# Tuning a minibinder against an ANTAR domain protein

The target is an ANTAR domain-containing protein from Saccharopolyspora, and the sequence used here may be just one domain of it.

Target sequence: MSPSSHHGIVGQVQAAVDTALVKVLTVDAAAMPRVRSQVQHALGLLVQIDGDQAIIVHDAADVIRAADEHLNAGRWQEARCALVTARGRLARPGARYTGTTSPTDNPTPE

The starting design is an 88-residue minibinder: NNSNGLSSSTVIKIIVAVSKGLKDKKLFRMFLQLIKMAKDYYKETGGDKEKTKKFLREKYERRAKKLGREDDPEVKKRFEKILEIIDQ

The predicted pose of the binder on its target:
């Protein structure tokens, strides 16, 4: 069974978030509508995510939505931070739903 | 009369309204599924808002009941907001 659905639509959300982040980092205030357009594109893609995948990306979706609100309010640094957080959460989709404990994260190496 | 589907602007408004402050992942999943069904059904009916709202309410009631959340006033309020946005 191929994980192509994770790679497909989730990958497109990742790309939209990455594009928005690059634009926030490299452009002046005149580029704000284009950054917001990319964030809104990412939000629109969420509708295409199948069932259980929505649960996996829930925490990323929340910060993508928050980024849109920050951009609407002109809070660029907050939007940037939210996009960085979203990128991190999307890069490890399993980490968020396994956010209980990491068995490899032992403080006792001996 | 209208377009063949919900506008991108309308879909985004709905997603923003659904996701704002929503901490429950299963409810988030339910609402995204409802939006997708509404988008598809609205296109199928040629832009019939009344049929789409009735369809969506039926689906919402079934899915909210399955989650045990049909009597949650905050969930219902959020759902009613979706219907208002579609009606715009």
């Amino acid at each position: 069974m191929s994980p192509s659905s994770h790679h497909g639509i989730v990958g497109q959300v990742q790309a939209a978030v990455d594009t928005a982040l690059v634009k926030v980092l490299t452009v002046d205030a005149a580029a704000m509508p284009r950054v917001r357009s990319q964030v809104q594109h990412a939000l629109g893609l969420l509708v295409q995510i199948d069932g259980d995948q929505a649960i996996i990306v829930h925490d990323a979706a929340d910060v993508i939505r928050a980024a849109d609100e920050h951009l609407n309010a002109g809070r660029w640094q907050e939007a940037r931070c939210a996009l960085v957080t979203a990128r991190g959460r999307l890069a490890r989709p399993g980490a968020r739903y396994t956010g209980t404990t990491s068995p490899t994260d032992n403080p006792t190496p001996e | 009369n209208n377009s063949n589907g919900l506008s991108s602007s309308t879909v985004i408004k709905i997603i923003v309204a659904v996701s704002k402050g929503l901490k429950d992942k299963k409810l988030f999943r339910m609402f995204l599924q409802l939006i997708k069904m509404a988008k598809d059904y609205y296109k199928e009916t040629g832009g019939d808002k009344e049929k789409t709202k009735k369809f969506l309410r039926e689906k919402y009631e079934r899915r909210a009941k399955k989650l045990g959340r049909e009597d949650d006033p905050e969930v219902k309020k959020r759902f009613e907001k979706i219907l208002e946005i579609i009606d715009q």

The site is mostly helical. It offers a greasy patch at L43, L46 and V47, a short loop through I49 and G51, and a helical face bearing A54, I55, H58 and A61. Charged residues, including R36, D52, D62, R65, D68 and E69, lie in and around it. The binder meets the site with its first two helices and the loop between them.

Every structure and effect described here is computed, and none rests on a binding measurement. Each round makes one change to the running best and compares the result with it.

## Round 1: I12V

Binder I12, in helix 1, rests against the target's Q40 and L43. Valine keeps its branched, nonpolar shape but is one carbon smaller.

I12V is predicted to tighten the binder's hold on the target. V12 touches the same two residues, so the contacts do not explain the gain, although the smaller side chain may sit more comfortably. I12V joins the running best.

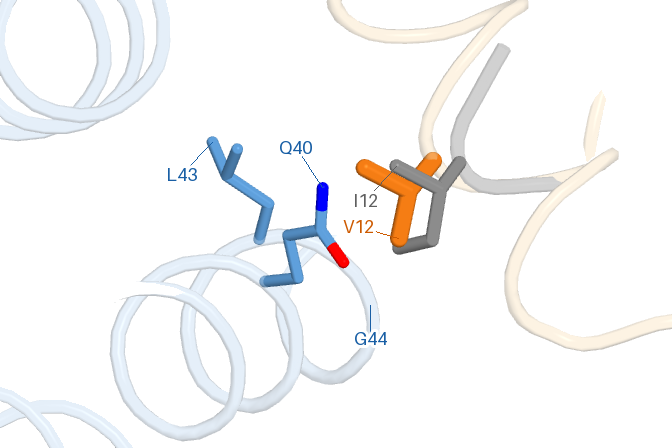
I12V beside target Q40, L43 and G44, with the old side chain gray, the new one orange and target residues blue. The close-ups each come from a single predicted structure, whose polar contacts are dashed; the text counts only contacts that most of the models share.

## Round 2: K25F

Binder K25, in helix 2, lies against target I55 and H58. Phenylalanine replaces its flexible, positively charged chain with an aromatic ring.

In the prediction, K25F disfavors binding. The variant cannot be placed on the target with confidence, so its new contacts are unknown. Lysine's charge, its flexibility or both may matter here. K25 stays.

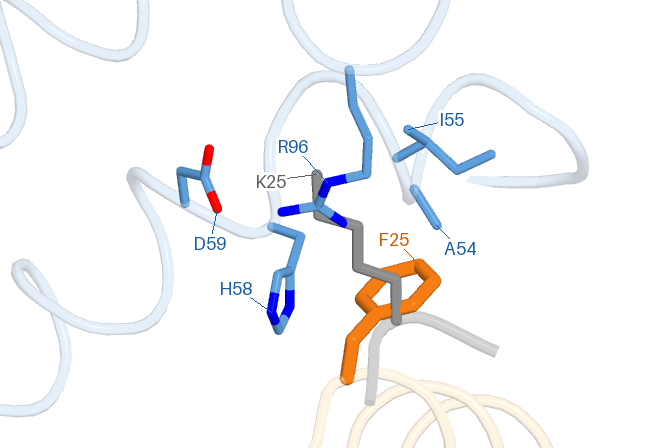
K25F with target A54, I55, H58, D59 and R96.

## Round 3: L32P

Binder L32 sits within helix 2 and touches target L46.

Introduced into the running best, L32P produces a large loss in predicted binding, and no reliable arrangement of the complex emerges. Proline lacks the backbone NH that a helix uses for hydrogen bonding, so it probably distorts helix 2 as well as removing leucine's nonpolar reach. L32 is kept.

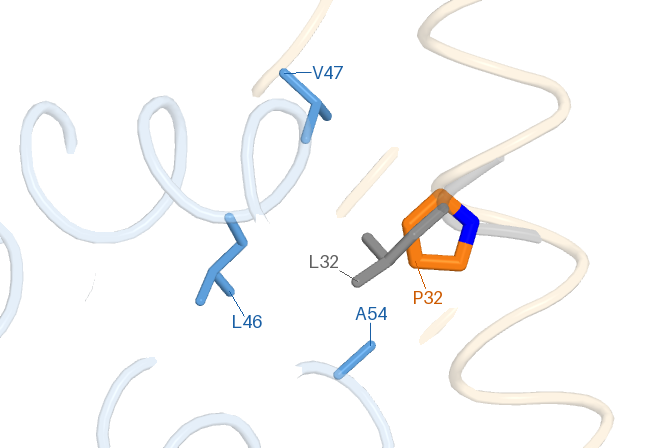
L32P, overlaid on the earlier design's pose, with target L46, V47 and A54.

## Round 4: K25M

This change returns to binder K25 and its contacts with target I55 and H58. Methionine is long and flexible like lysine, but uncharged.

With K25M, the complex is expected to form far less readily, and the binder's position becomes uncertain. A flexible chain alone seems insufficient. Both methionine and phenylalanine remove the positive charge, which may be useful on a target helix with several acidic residues. The change is dropped.

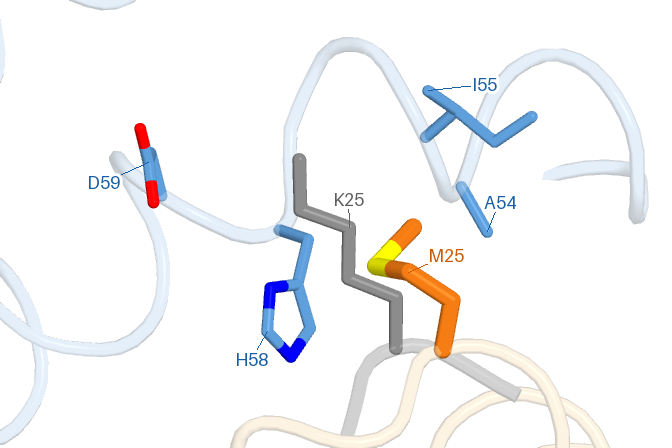
K25M with target A54, I55, H58 and D59.

## Round 5: V16W

Binder V16, in helix 1, leans on target R65. Tryptophan puts the largest side chain in its place.

With V16W, the modelled association deteriorates sharply, leaving no trustworthy picture of the interface. Aromatic rings can stack well against arginine, but this rigid double ring may be too bulky for the space beside R65. The running best is unchanged.

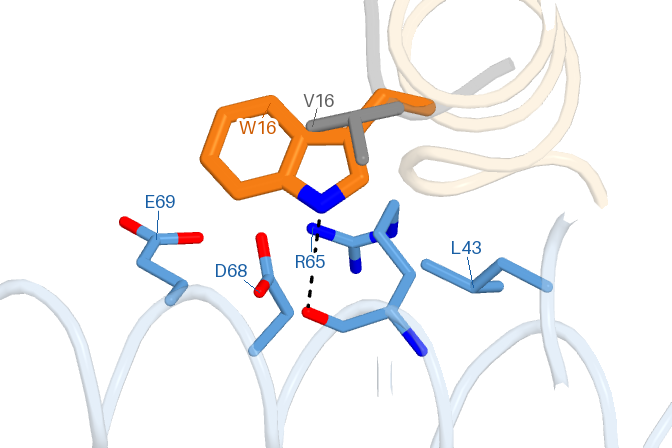
V16W with target L43, R65, D68 and E69.

## Round 6: L22D

Binder L22 lies in the loop between the two helices, and its backbone makes a hydrogen bond to target H58. Aspartate is shorter and negatively charged.

L22D leaves the predicted hold on the target much looser, with no dependable placement of the binder. Aspartate offers the same backbone groups, so the likely cause is indirect: leucine's side chain may help keep the loop in shape. L22 remains.

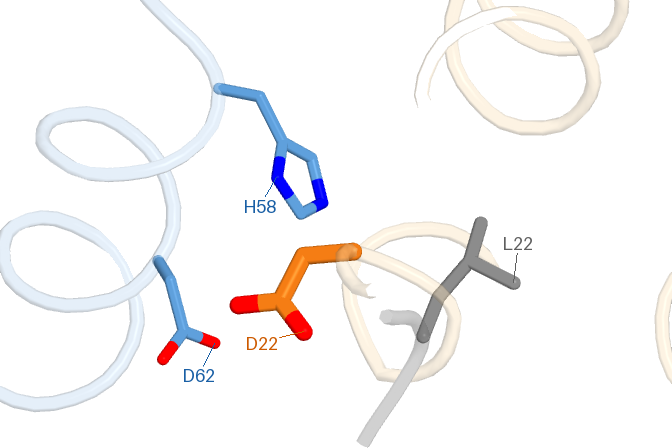
L22D, overlaid on the earlier design's pose, with target H58 and D62.

## Round 7: L22S

The same binder leucine, with its backbone bond to target H58, now becomes a small, neutral serine.

L22S is computed to disfavor binding strongly, and again the complex is poorly defined. Negative charge therefore cannot be the whole explanation at this position. Both replacements take away a large nonpolar side chain, which supports the idea that leucine anchors the loop. L22S is set aside.

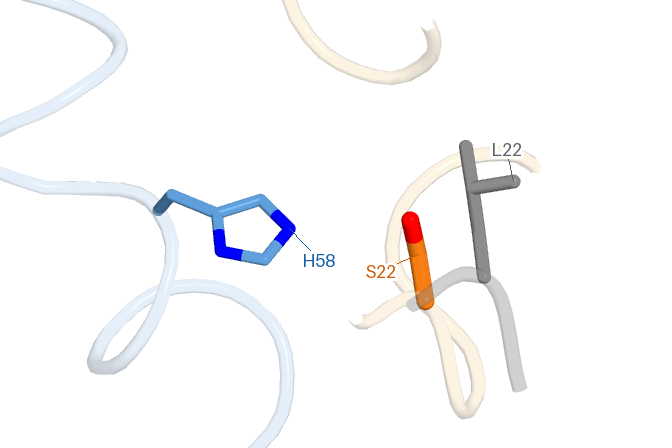
L22S with target H58.

## Round 8: V11P

Binder V11, in helix 1, only grazes target V47.

Placed in the running best, V11P produces a loss in predicted binding, and the variant finds no convincing position on the target. There is little direct contact to lose, so proline more plausibly disturbs the helix that presents V12 and I15. V11 stays.

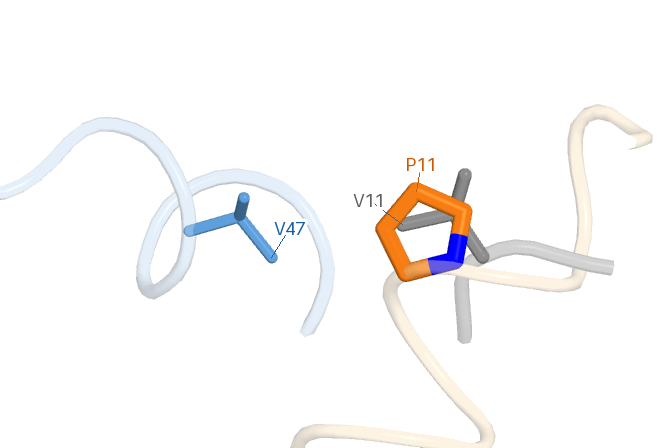
V11P with target V47.

## Round 9: F28N

Binder F28, in helix 2, spreads its ring across target A54, H58 and A61. Asparagine is much smaller and polar.

If the binder undergoes F28N, the complex is predicted to form much less readily. Its geometry is too uncertain to read contacts from. Two alanines and a histidine offer a surface well suited to a broad ring, and a short amide probably cannot cover it. F28 is retained.

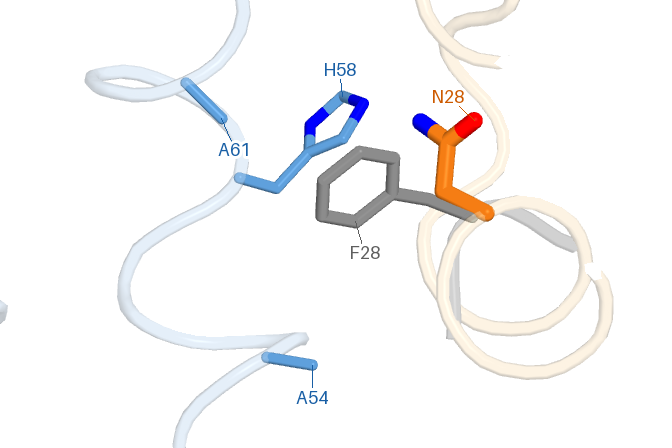
F28N, overlaid on the earlier design's pose, with target A54, H58 and A61.

## Round 10: K25Q

Binder K25, against target I55 and H58, is now exchanged for glutamine, which is fairly long and polar but neutral.

With K25Q, the computed association deteriorates, and the binding arrangement is again unresolved. Aromatic, flexible nonpolar and polar replacements have all fallen short of lysine. Their shared lack of positive charge is the simplest explanation, though K25 shows no salt bridge that would confirm it. Lysine stays.

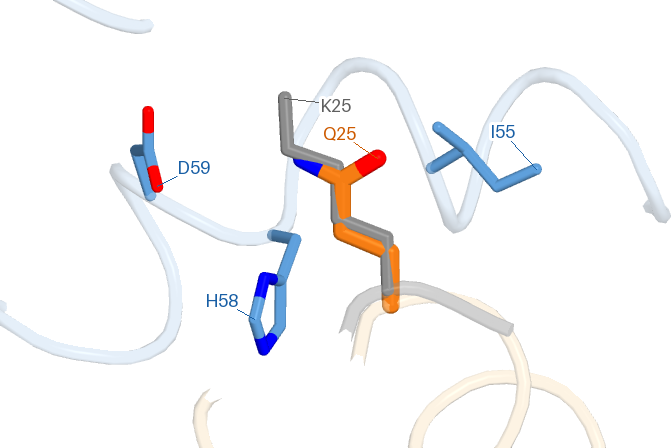
K25Q with target I55, H58 and D59.

## Round 11: V16K

Binder V16, touching target R65 from helix 1, becomes a long, positively charged lysine.

V16K is predicted to leave the hold on the target tighter. K16 lies along target L43 and R65 and forms salt bridges with D68 and E69. These pairings probably outweigh the repulsion from the target's nearby R36, and a slender chain may fit where tryptophan could not.

The interface also shifts elsewhere. Binder I15 gains contact with target L46, and binder S19 with A61 and R65, while binder R29 and L32 lose touch with I55 and L46, respectively. The running best now carries I12V and V16K.

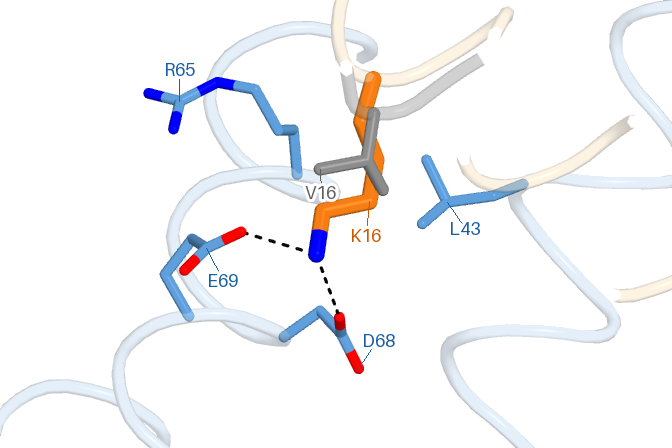
V16K with target L43, R65, D68 and E69.

## Round 12: K23E

Binder K23, in the loop, makes only glancing contact with target H58. Glutamate reverses its charge.

K23E has an essentially neutral influence on predicted binding. E23 brushes H58 just as lysine does, which suggests that this side chain contributes little to the interface. With no clear gain, the running best keeps K23.

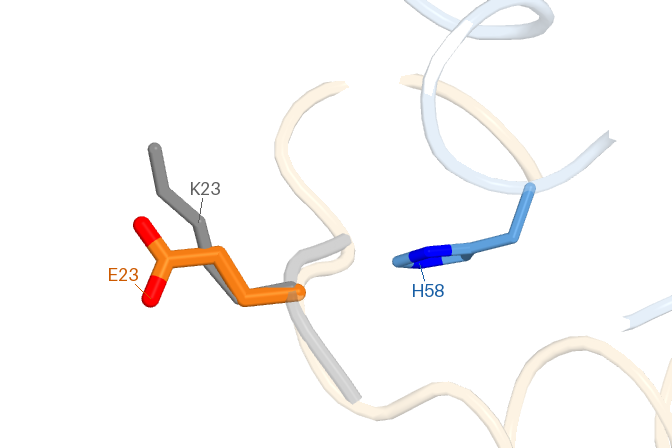
K23E with target H58.

## Round 13: K39T

Binder K39, farther along helix 2, lightly touches target V47. Threonine is shorter, neutral and branched near the backbone.

Introduced into the running best, K39T produces a large loss in computed binding. T39 still brushes V47, but back in the binder's loop, G21 loses its backbone hydrogen bond to target D62. The local contact does not explain so large an effect. Threonine suits helices less well than lysine and might shift how the binder sits. K39 is kept.

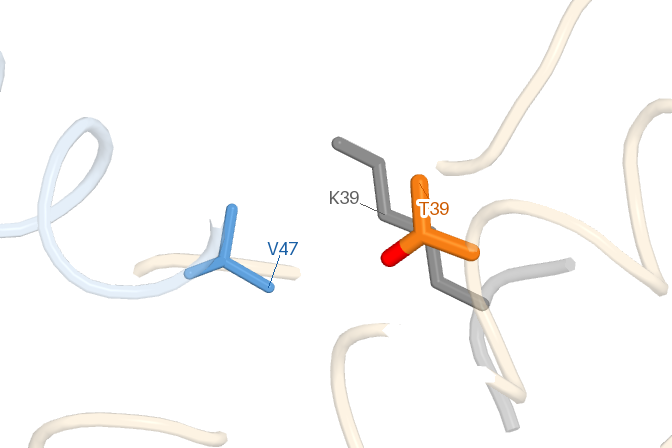
K39T with target V47.

## Round 14: K16F

Binder K16 touches target L43 and R65, sits near R36, and pairs with D68 and E69. Phenylalanine substitutes an uncharged ring.

With K16F, the complex is expected to form far less readily, and no credible placement is found. Phenylalanine cannot make the salt bridges. Since tryptophan also fares badly here, even against uncharged valine, aromatic bulk may be a further problem. K16 remains.

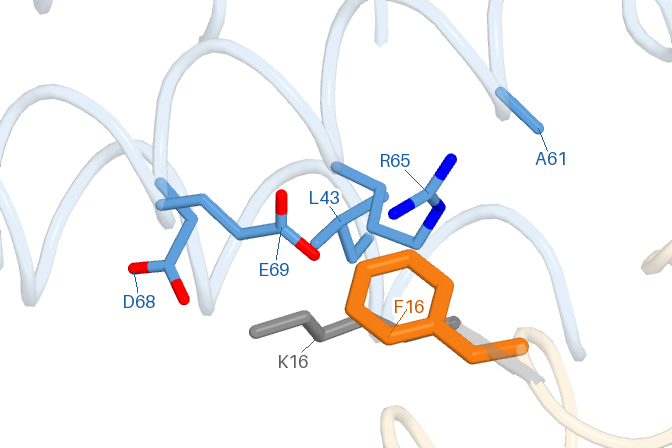
K16F with target L43, A61, R65, D68 and E69.

## Round 15: V12N

Binder V12 nestles against target Q40 and L43. Asparagine is similar in size but polar.

With V12N, the predicted association deteriorates badly, and the binder's location is uncertain. Isoleucine and valine both support a defined interface, so the position seems to need a nonpolar surface against L43. A buried amide would give up water, perhaps without finding new hydrogen-bond partners. V12 stays.

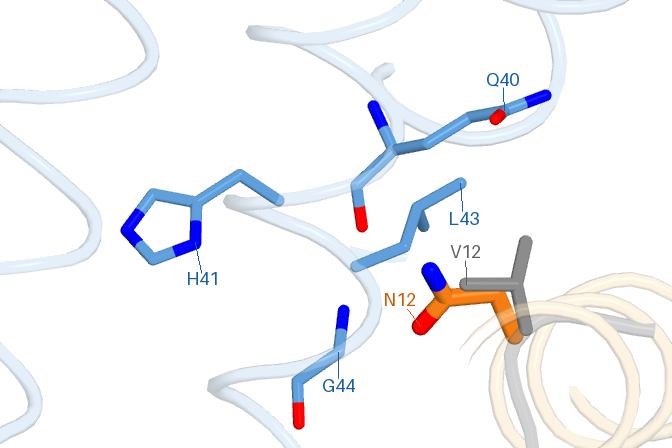
V12N, overlaid on the earlier design's pose, with target Q40, H41, L43 and G44.

## Round 16: I15P

Binder I15, in helix 1, covers target L43, G44, L46 and V47, the heart of the greasy patch.

I15P leaves the modelled hold far looser, with no well-defined complex. Proline probably both bends the helix and uncovers the patch, and this one change cannot separate the two effects. I15 is retained.

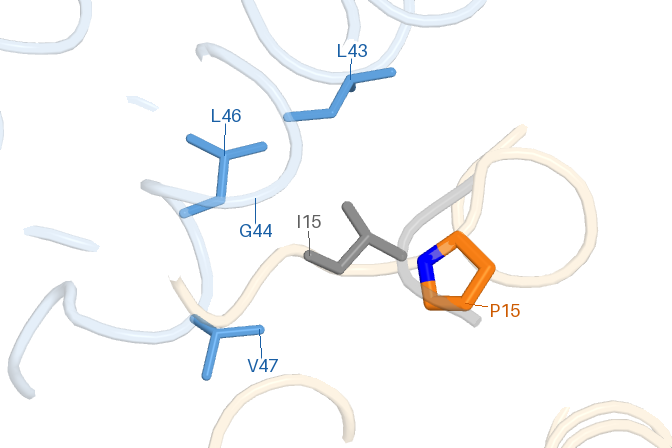
I15P, overlaid on the earlier design's pose, with target L43, G44, L46 and V47.

## Round 17: I35A

Binder I35, in helix 2, presses against target V47. Alanine trims the side chain to a methyl group.

I35A strongly favors binding in the prediction. A35 only skims V47, but binder L32 regains target L46 and also reaches I49, while binder S19 loses its contact with R65. Removing bulk may let helix 2 settle more snugly against the patch, and alanine's preference for helices could help too. I35A joins I12V and V16K in the running best.

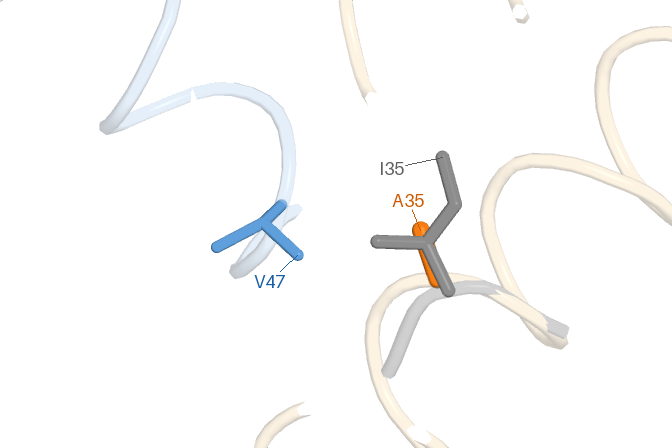
I35A with target V47.

## Round 18: F28E

Binder F28 now lies across target A54, V57, H58 and A61. Glutamate replaces its ring with a negatively charged chain.

Put into the running best, F28E produces a large loss in predicted binding, and the variant cannot be positioned reliably. Like asparagine, glutamate offers a polar group to a largely nonpolar surface, so losing the ring is the likely common cause. F28 stays.

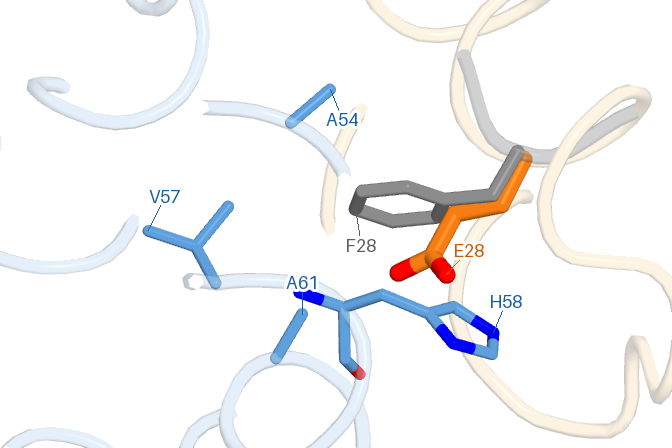
F28E, overlaid on the earlier design's pose, with target A54, V57, H58 and A61.

## The resulting design

The best design overall carries I12V, V16K and I35A. It is predicted to bind far better than the starting design, and its interface is modelled with confidence.

Final sequence: NNSNGLSSSTVVKIIKAVSKGLKDKKLFRMFLQLAKMAKDYYKETGGDKEKTKKFLREKYERRAKKLGREDDPEVKKRFEKILEIIDQ

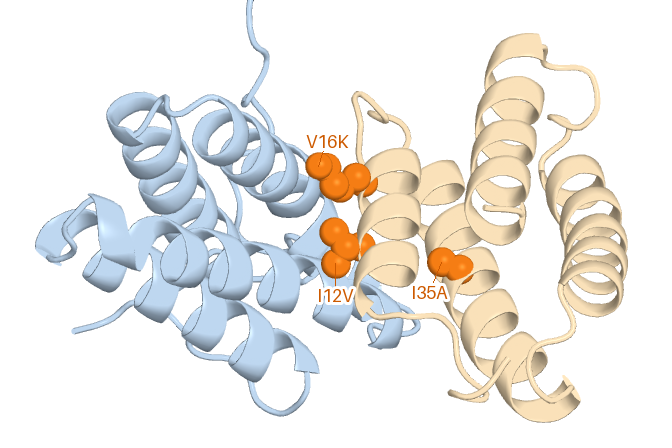
The whole final complex, with the target pale blue, the binder pale orange and the side chains that differ from the start as orange spheres.

## What this target wants from a binder

The predictions favor well-fitted nonpolar side chains over the target's L43, L46 and V47. Binder V11, V12, I15 and L32 supply that cover, with L32 also reaching I49. Smaller can be better here: valine is preferred to isoleucine at binder position 12, and alanine to isoleucine at 35. On the neighboring target helix, the ring of binder F28 covers A54, V57, H58 and A61.

Around these contacts, the predictions favor long, positive side chains. Binder K16 pairs with target D68 and E69, and lysine is the best residue tried at binder positions 25 and 39, for less certain reasons. Binder R29 pairs with target D52, though it is never varied. In the binder's loop, G21 and L22 make backbone hydrogen bonds to target D62 and H58. Position 22 seems to need a large nonpolar side chain, while 23 tolerates either charge.

The predictions argue against proline in the binder's contacting helices, polar replacements at 12, 22 and 28, aromatic rings at 16, neutral replacements at 25, and threonine at 39.